The site on this bacterial DUF5329 domain-containing protein posed a problem of mixed chemistry. Its helices and strands displayed charges of both signs among tyrosine rings, while a nearby loop held a hydrophobic methionine among small polar residues. A nanobody had to cover the nonpolar surfaces while compensating polar groups for the water they gave up.

Target sequence: MPHSRKLRSLLGALLLISMGAQAAVDEKAQREITQLLDFVEHSGCQFIRNGSEYPAAEARAHLQKKLDYLENKNMVSSAEDFIERAATKSSMSGQRYQVDCPAGKQDSSAWLNDELKRLRQPQ

Starting nanobody: EVQLVESGGGLVQPGGSLTLSCAASGFTFSDYEFAWYRQAPGKKRELVAYISVRGSTTYMKSVKGRFTISRDNAKNSVYLQMNSLRAEDTAVYYCAAAEEGRDDDYWGQGTLVTVSS

All structures and changes in binding were computed by prediction, and none was measured experimentally. Residues are numbered sequentially along each chain, not by an antibody scheme. Each mutant was compared with the parent, meaning the best design up to that point.

## Mutant 1: Arg54Gly

Arg54Gly, in the binder's CDR2 loop, was predicted to bind worse. The arginine had formed a salt bridge with target Glu58, hydrogen-bonded to the backbone of target Glu53 and rested against target Tyr54. Glycine has no side chain for these tasks, which probably explained why the mutant could not be placed with confidence.

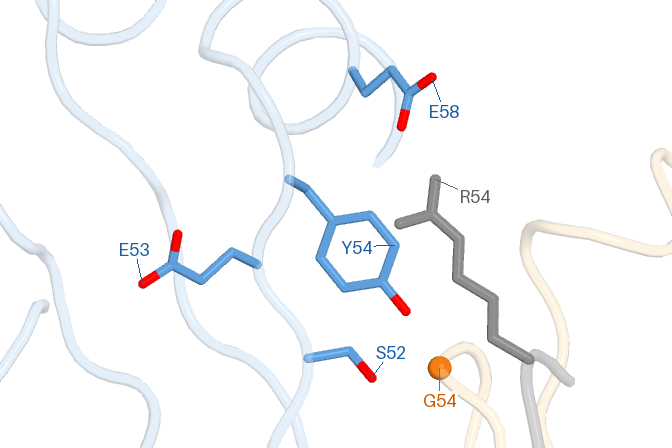
Arg54Gly, with the old side chain gray, the new residue orange, and target Ser52, Glu53, Tyr54 and Glu58 blue. Throughout, dashed lines are the polar contacts of just the one model drawn; the text follows the consensus of the predictions, so the two can differ.

## Mutant 2: Glu100Ser

The CDR3 mutation Glu100Ser gave a predicted loss. The glutamate had been paired with target Arg49, and the mutant had no reliable binding geometry. Serine, short and neutral, presumably offered neither the reach nor the charge to engage the arginine.

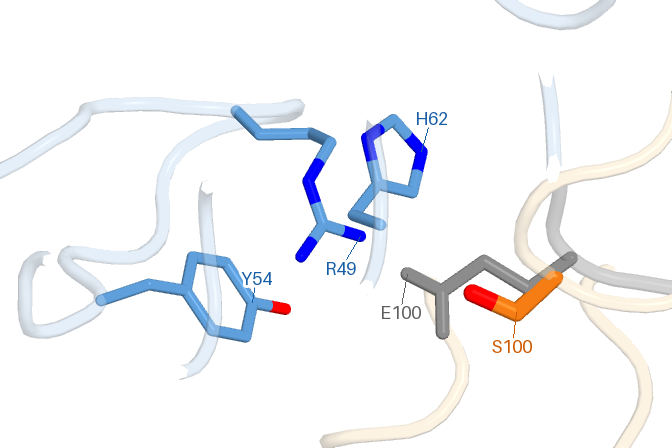
Glu100Ser beside target Arg49, Tyr54 and His62.

## Mutant 3: Ala96Trp

With Ala96Trp, at the base of CDR3, the modelled interface deteriorated. Alanine had only grazed target Met92. A larger side chain can turn such proximity into packing, but no dependable complex emerged, suggesting that there was too little room for an indole ring.

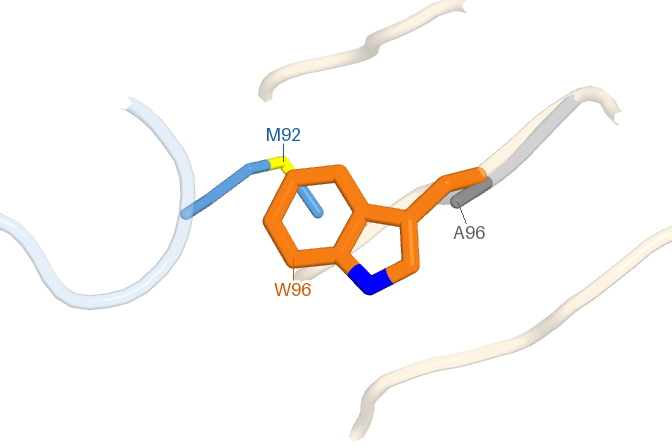
Ala96Trp, overlaid on the parent's pose, near target Met92.

## Mutant 4: Glu100Tyr

Glu100Tyr was predicted to bind more weakly. The CDR3 salt bridge to target Arg49 could no longer form, and the mutant's placement was uncertain. Since both a small and a large neutral residue had fallen short, charge seemed more important here than size.

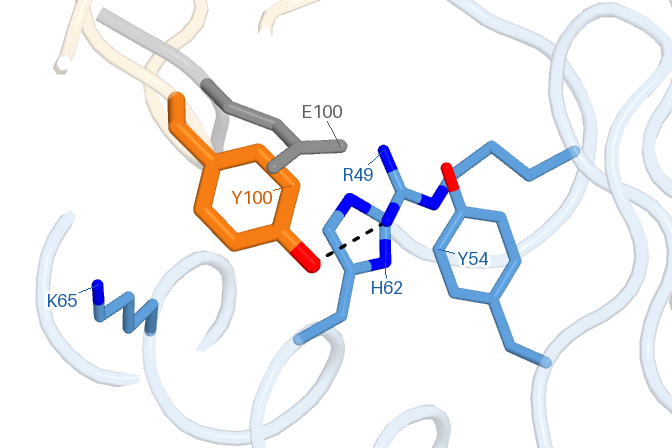
Glu100Tyr with target Arg49, Tyr54, His62 and Lys65.

## Mutant 5: Asp105Tyr

Asp105Tyr, in CDR3, gave a large predicted gain. Where aspartate had scarcely reached target Met92, tyrosine lay against target Ser91 and Met92, hydrogen-bonding to the backbone of both and to the serine side chain. Binder Asp103 meanwhile transferred its hydrogen bond from target Ser91 to target Tyr69. A ring tipped with a hydroxyl apparently suited a loop that combined nonpolar surface with exposed polar groups. This mutant became the parent.

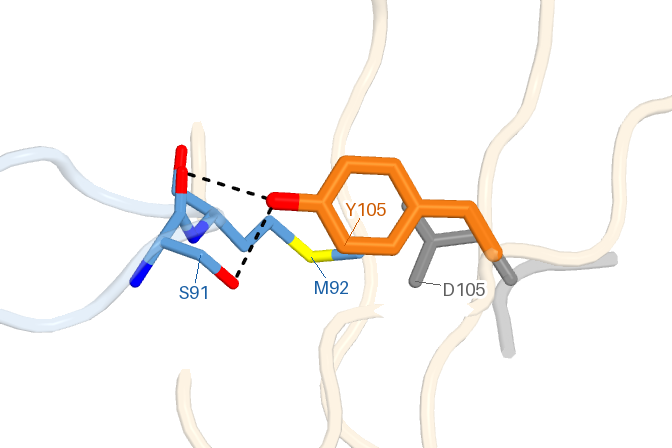
Asp105Tyr beside target Ser91 and Met92.

## Mutant 6: Asp104Ile

The neighbouring mutation Asp104Ile was predicted to bind worse. Aspartate had touched target Tyr69 and hydrogen-bonded to it through both backbone and side chain. Isoleucine kept only the packing, and binder Asp103 returned from target Tyr69 to Ser91. Nonpolar contact seemed a poor substitute for polar recognition of this tyrosine.

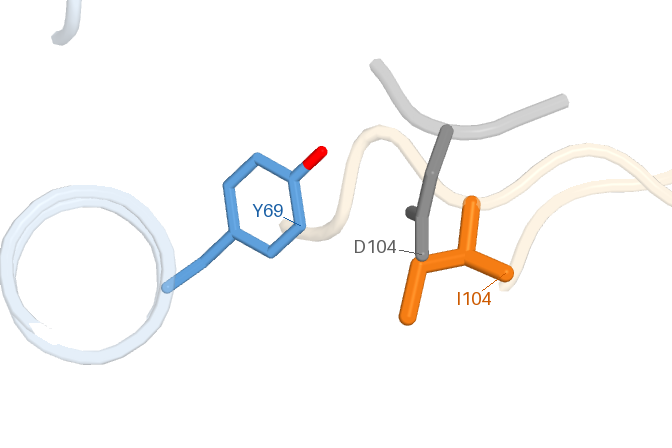
Asp104Ile next to target Tyr69.

## Mutant 7: Thr58Asn

Thr58Asn, in CDR2, left predicted binding essentially unchanged. Asparagine leaned on target Gln95 as threonine had, although binder Asp103 lost its packing against target Tyr69. One small, neutral polar residue appeared to serve as well as the other, and the parent was retained.

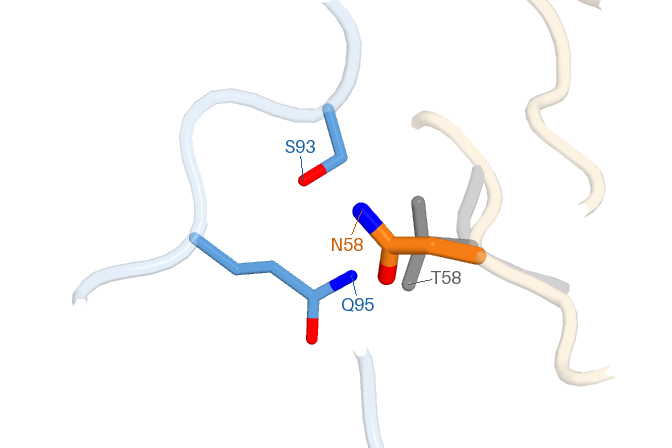
Thr58Asn near target Ser93 and Gln95.

## Mutant 8: Thr58Lys

With Thr58Lys, the modelled interface improved. Lysine preserved the contact with target Gln95 and added a hydrogen bond to the backbone of target Ser93, while binder framework residue Leu47 lost contact with that serine. The long, flexible chain probably carried its amine to a carbonyl beyond the reach of threonine or asparagine. The mutation joined Asp105Tyr in the parent.

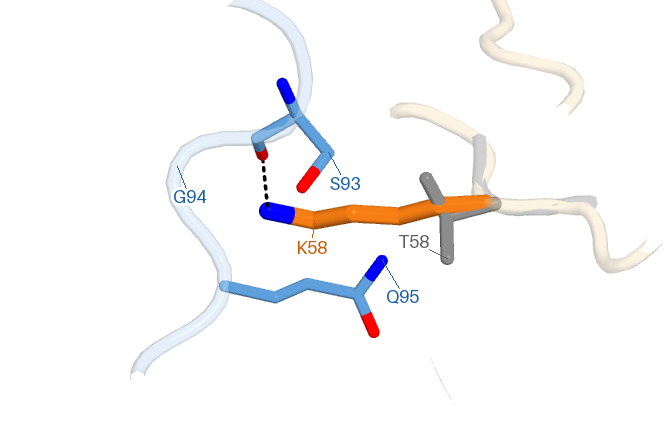
Thr58Lys near target Ser93, Gly94 and Gln95.

## Mutant 9: Glu33Met

Glu33Met, in CDR1, was predicted to bind far worse. Both side chains lay against target Met92, so the local contact did not explain the result. Elsewhere, binder Arg54 lost its hydrogen bond to the target Glu53 backbone, binder Glu100 left target His62, and binder Asp103 switched from target Tyr69 to Ser91. The interface may have shifted as a whole, at a cost that a new salt bridge from binder Asp104 to target Lys73 did not repay.

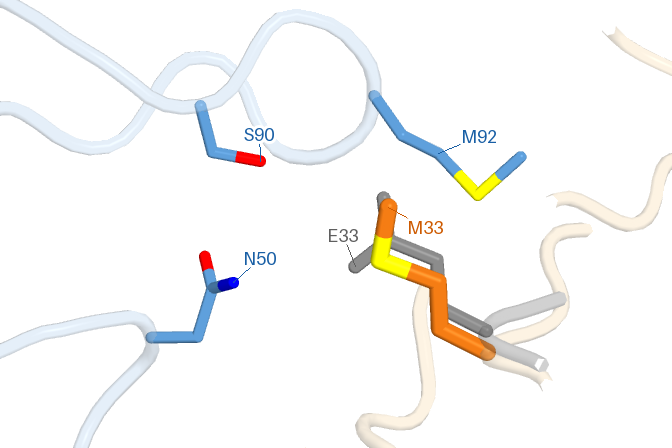
Glu33Met with target Asn50, Ser90 and Met92.

## Mutant 10: Tyr105Glu

Tyr105Glu brought a predicted loss. Glutamate still touched target Met92 but made none of the tyrosine's hydrogen bonds to the loop, and binder Asp103 reverted to target Ser91. New CDR3 contacts with target Lys65 and Lys73 did not compensate. The rigid ring had probably positioned a hydrogen-bond donor, which a carboxylate cannot supply.

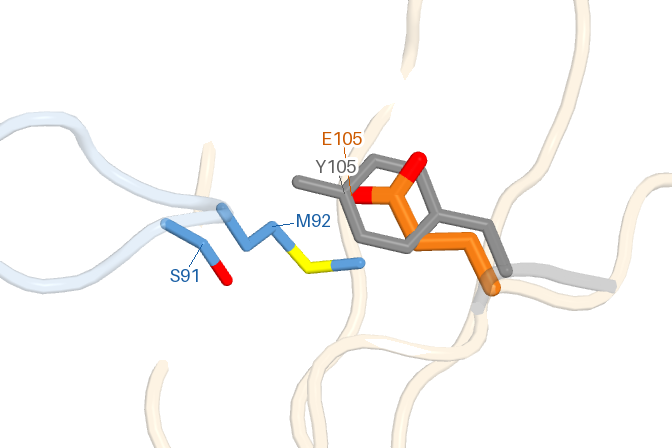
Tyr105Glu beside target Ser91 and Met92.

## Mutant 11: Ala98Glu

The CDR3 mutant Ala98Glu was predicted to bind more weakly. Alanine had only brushed target Met92, whereas glutamate packed against it and hydrogen-bonded to target Ser91. However, binder Asp103 and the backbone of binder Asp104 both lost hydrogen bonds to target Tyr69. Those losses, perhaps with the cost of partly burying a charge, seemed to outweigh the added contacts.

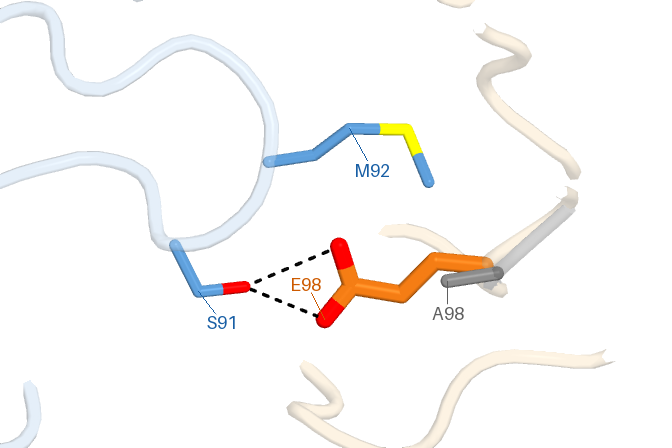
Ala98Glu near target Ser91 and Met92.

## Mutant 12: Tyr50Leu

With Tyr50Leu, in CDR2, the modelled interface deteriorated sharply. The tyrosine had hydrogen-bonded to target Asn50 and nestled against target Asn50, Met92 and Ser93, thereby spanning separate loops. The mutant could not be docked reliably, which suggested that hydrophobicity without the flat ring and hydroxyl was insufficient.

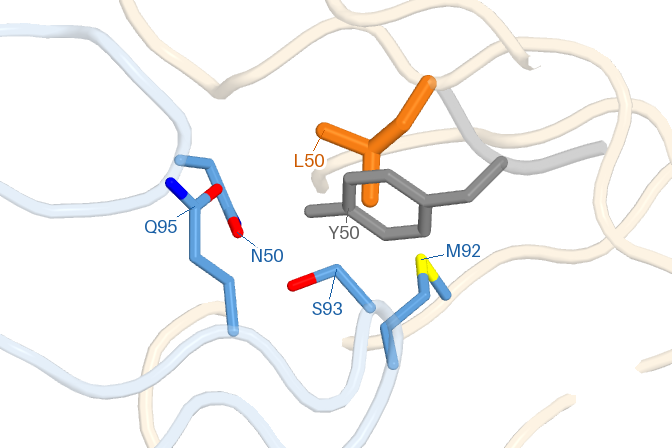
Tyr50Leu with target Asn50, Met92, Ser93 and Gln95.

## Mutant 13: Glu100Tyr

Glu100Tyr, now made in the parent carrying Tyr105 and Lys58, gave a large predicted loss. Tyrosine maintained contact with target His62, but the salt bridge to target Arg49 became a hydrogen bond. Among other rearrangements, binder Glu99 lost its ion pair with target Lys65. A neutral hydroxyl apparently could not replace a negative charge opposite the arginine.

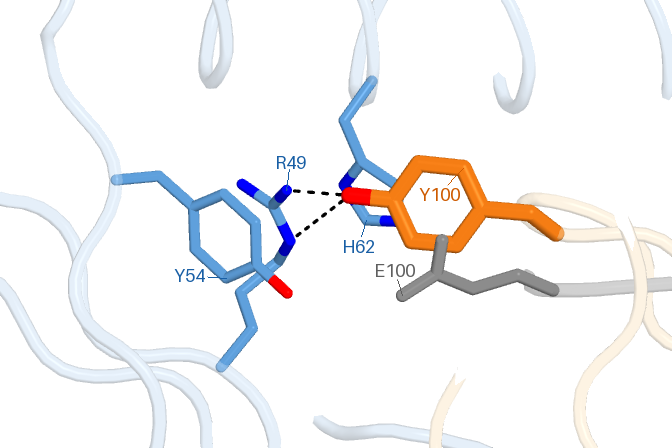
Glu100Tyr beside target Arg49, Tyr54 and His62.

## Mutant 14: Tyr105His

Tyr105His was predicted to bind much more weakly. Histidine retained the packing against target Met92 without the hydrogen bonds to target Ser91 and Met92, and binder Asp103 again exchanged target Tyr69 for Ser91. An aromatic ring alone therefore seemed inadequate, probably because the shorter histidine could not reach the groups that the tyrosine hydroxyl had engaged.

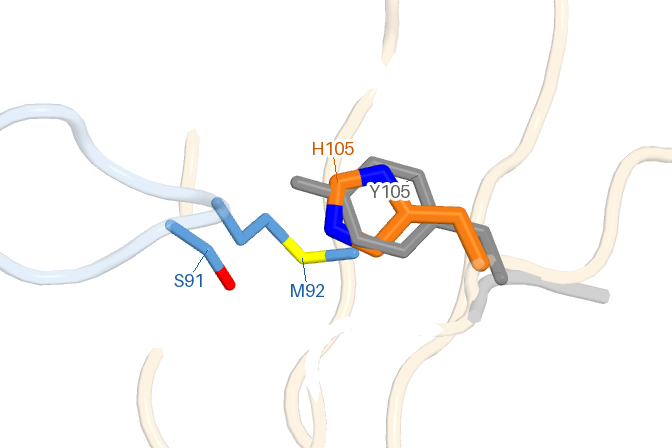
Tyr105His beside target Ser91 and Met92.

## Mutant 15: Arg54Gly

Arg54Gly, repeated in the current parent, was predicted to bind far worse. Arginine had paired with target Glu58, hydrogen-bonded to target Tyr54 and the Glu53 backbone, and lain against that tyrosine. Glycine made no persistent contact with the target. The mutations acquired elsewhere had evidently not made this CDR2 anchor dispensable.

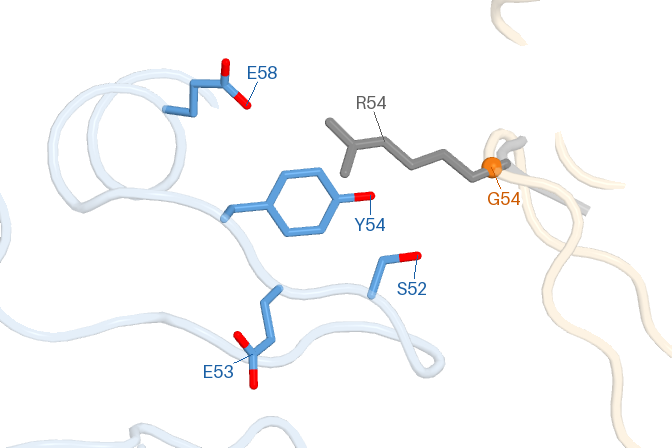
Arg54Gly with target Ser52, Glu53, Tyr54 and Glu58.

## Mutant 16: Phe34Tyr

After Phe34Tyr, in CDR1, the modelled interface was about the same. Either residue made only glancing contact with target Met92, and no other contacts changed. The added hydroxyl seemed to find no partner on the target, and the mutation was not carried forward.

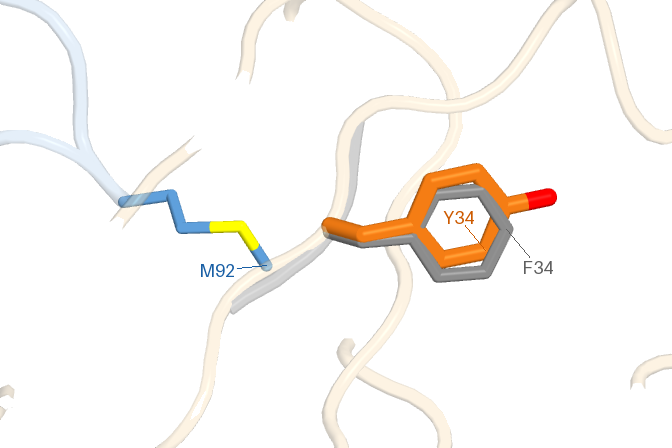
Phe34Tyr near target Met92.

## Mutant 17: Tyr50Ser

Tyr50Ser produced a large predicted loss. No trustworthy arrangement replaced the one in which tyrosine had met target Asn50, Met92 and Ser93. Serine kept a hydroxyl, but presumably held it too close to the backbone to reach the asparagine, and it offered little surface for packing.

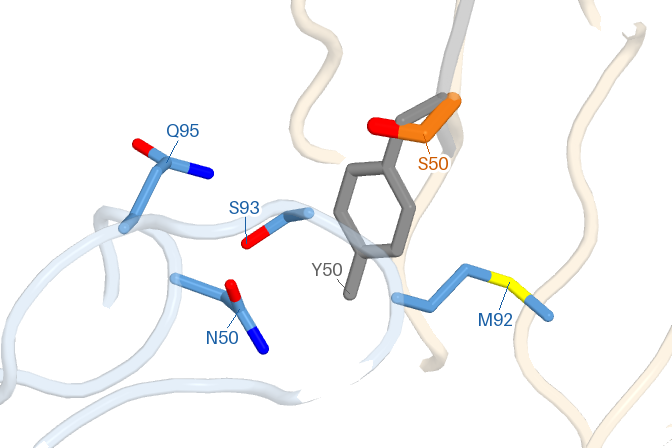
Tyr50Ser, overlaid on the parent's pose, with target Asn50, Met92, Ser93 and Gln95.

## Mutant 18: Tyr50Lys

Tyr50Lys was predicted to bind much worse. The tyrosine's bridge between target Asn50 and the Met92 loop was removed, and the resulting complex was too uncertain for new contacts to be assigned. Lysine had length and a hydrogen-bond donor, but like leucine and serine it lacked the ring that probably fitted this surface.

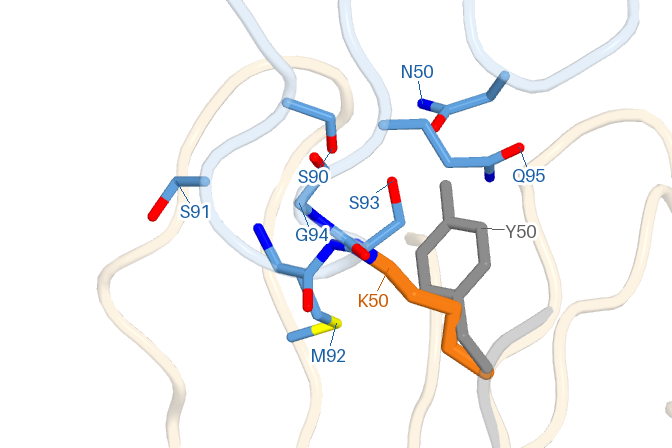
Tyr50Lys with target Asn50 and the target loop from Ser90 to Gln95.

## Requirements of the site

The best design overall was mutant 8, which combined Asp105Tyr and Thr58Lys. It was predicted to bind far more tightly than the starting nanobody, and its interface was modelled with moderate confidence.

Final sequence: EVQLVESGGGLVQPGGSLTLSCAASGFTFSDYEFAWYRQAPGKKRELVAYISVRGSTKYMKSVKGRFTISRDNAKNSVYLQMNSLRAEDTAVYYCAAAEEGRDDYYWGQGTLVTVSS

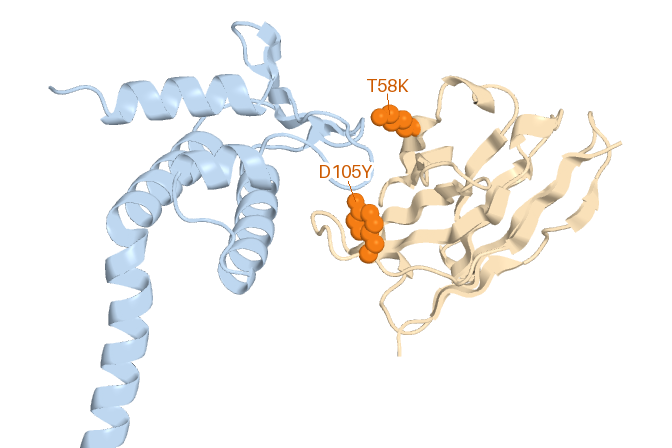
The final complex, with the target pale blue, the binder pale orange, and the side chains introduced by Thr58Lys and Asp105Tyr as orange spheres.

Around the target's Met92 loop, the predictions favored side chains that combined packing with hydrogen bonding: tyrosine at binder positions 50 and 105, and a long donor, lysine, at 58. Elsewhere they favored complementary charges, with binder Arg54 facing target Glu58 and binder Glu100 facing target Arg49. Target Tyr69 was best served by hydrogen bonds from binder Asp103 and Asp104, although Asp103 was never mutated and its role remained an inference. Glutamate was also strongly preferred to methionine at binder position 33, for reasons that were less clear.

The predictions argued against neutralizing binder Arg54 or Glu100, replacing Tyr50 or Tyr105 with residues that copied only part of their chemistry, and introducing bulk at Ala96 or an acid at Ala98. Above all, they favored covering the target's methionine and tyrosines while keeping the surrounding hydrogen bonds and ion pairs intact.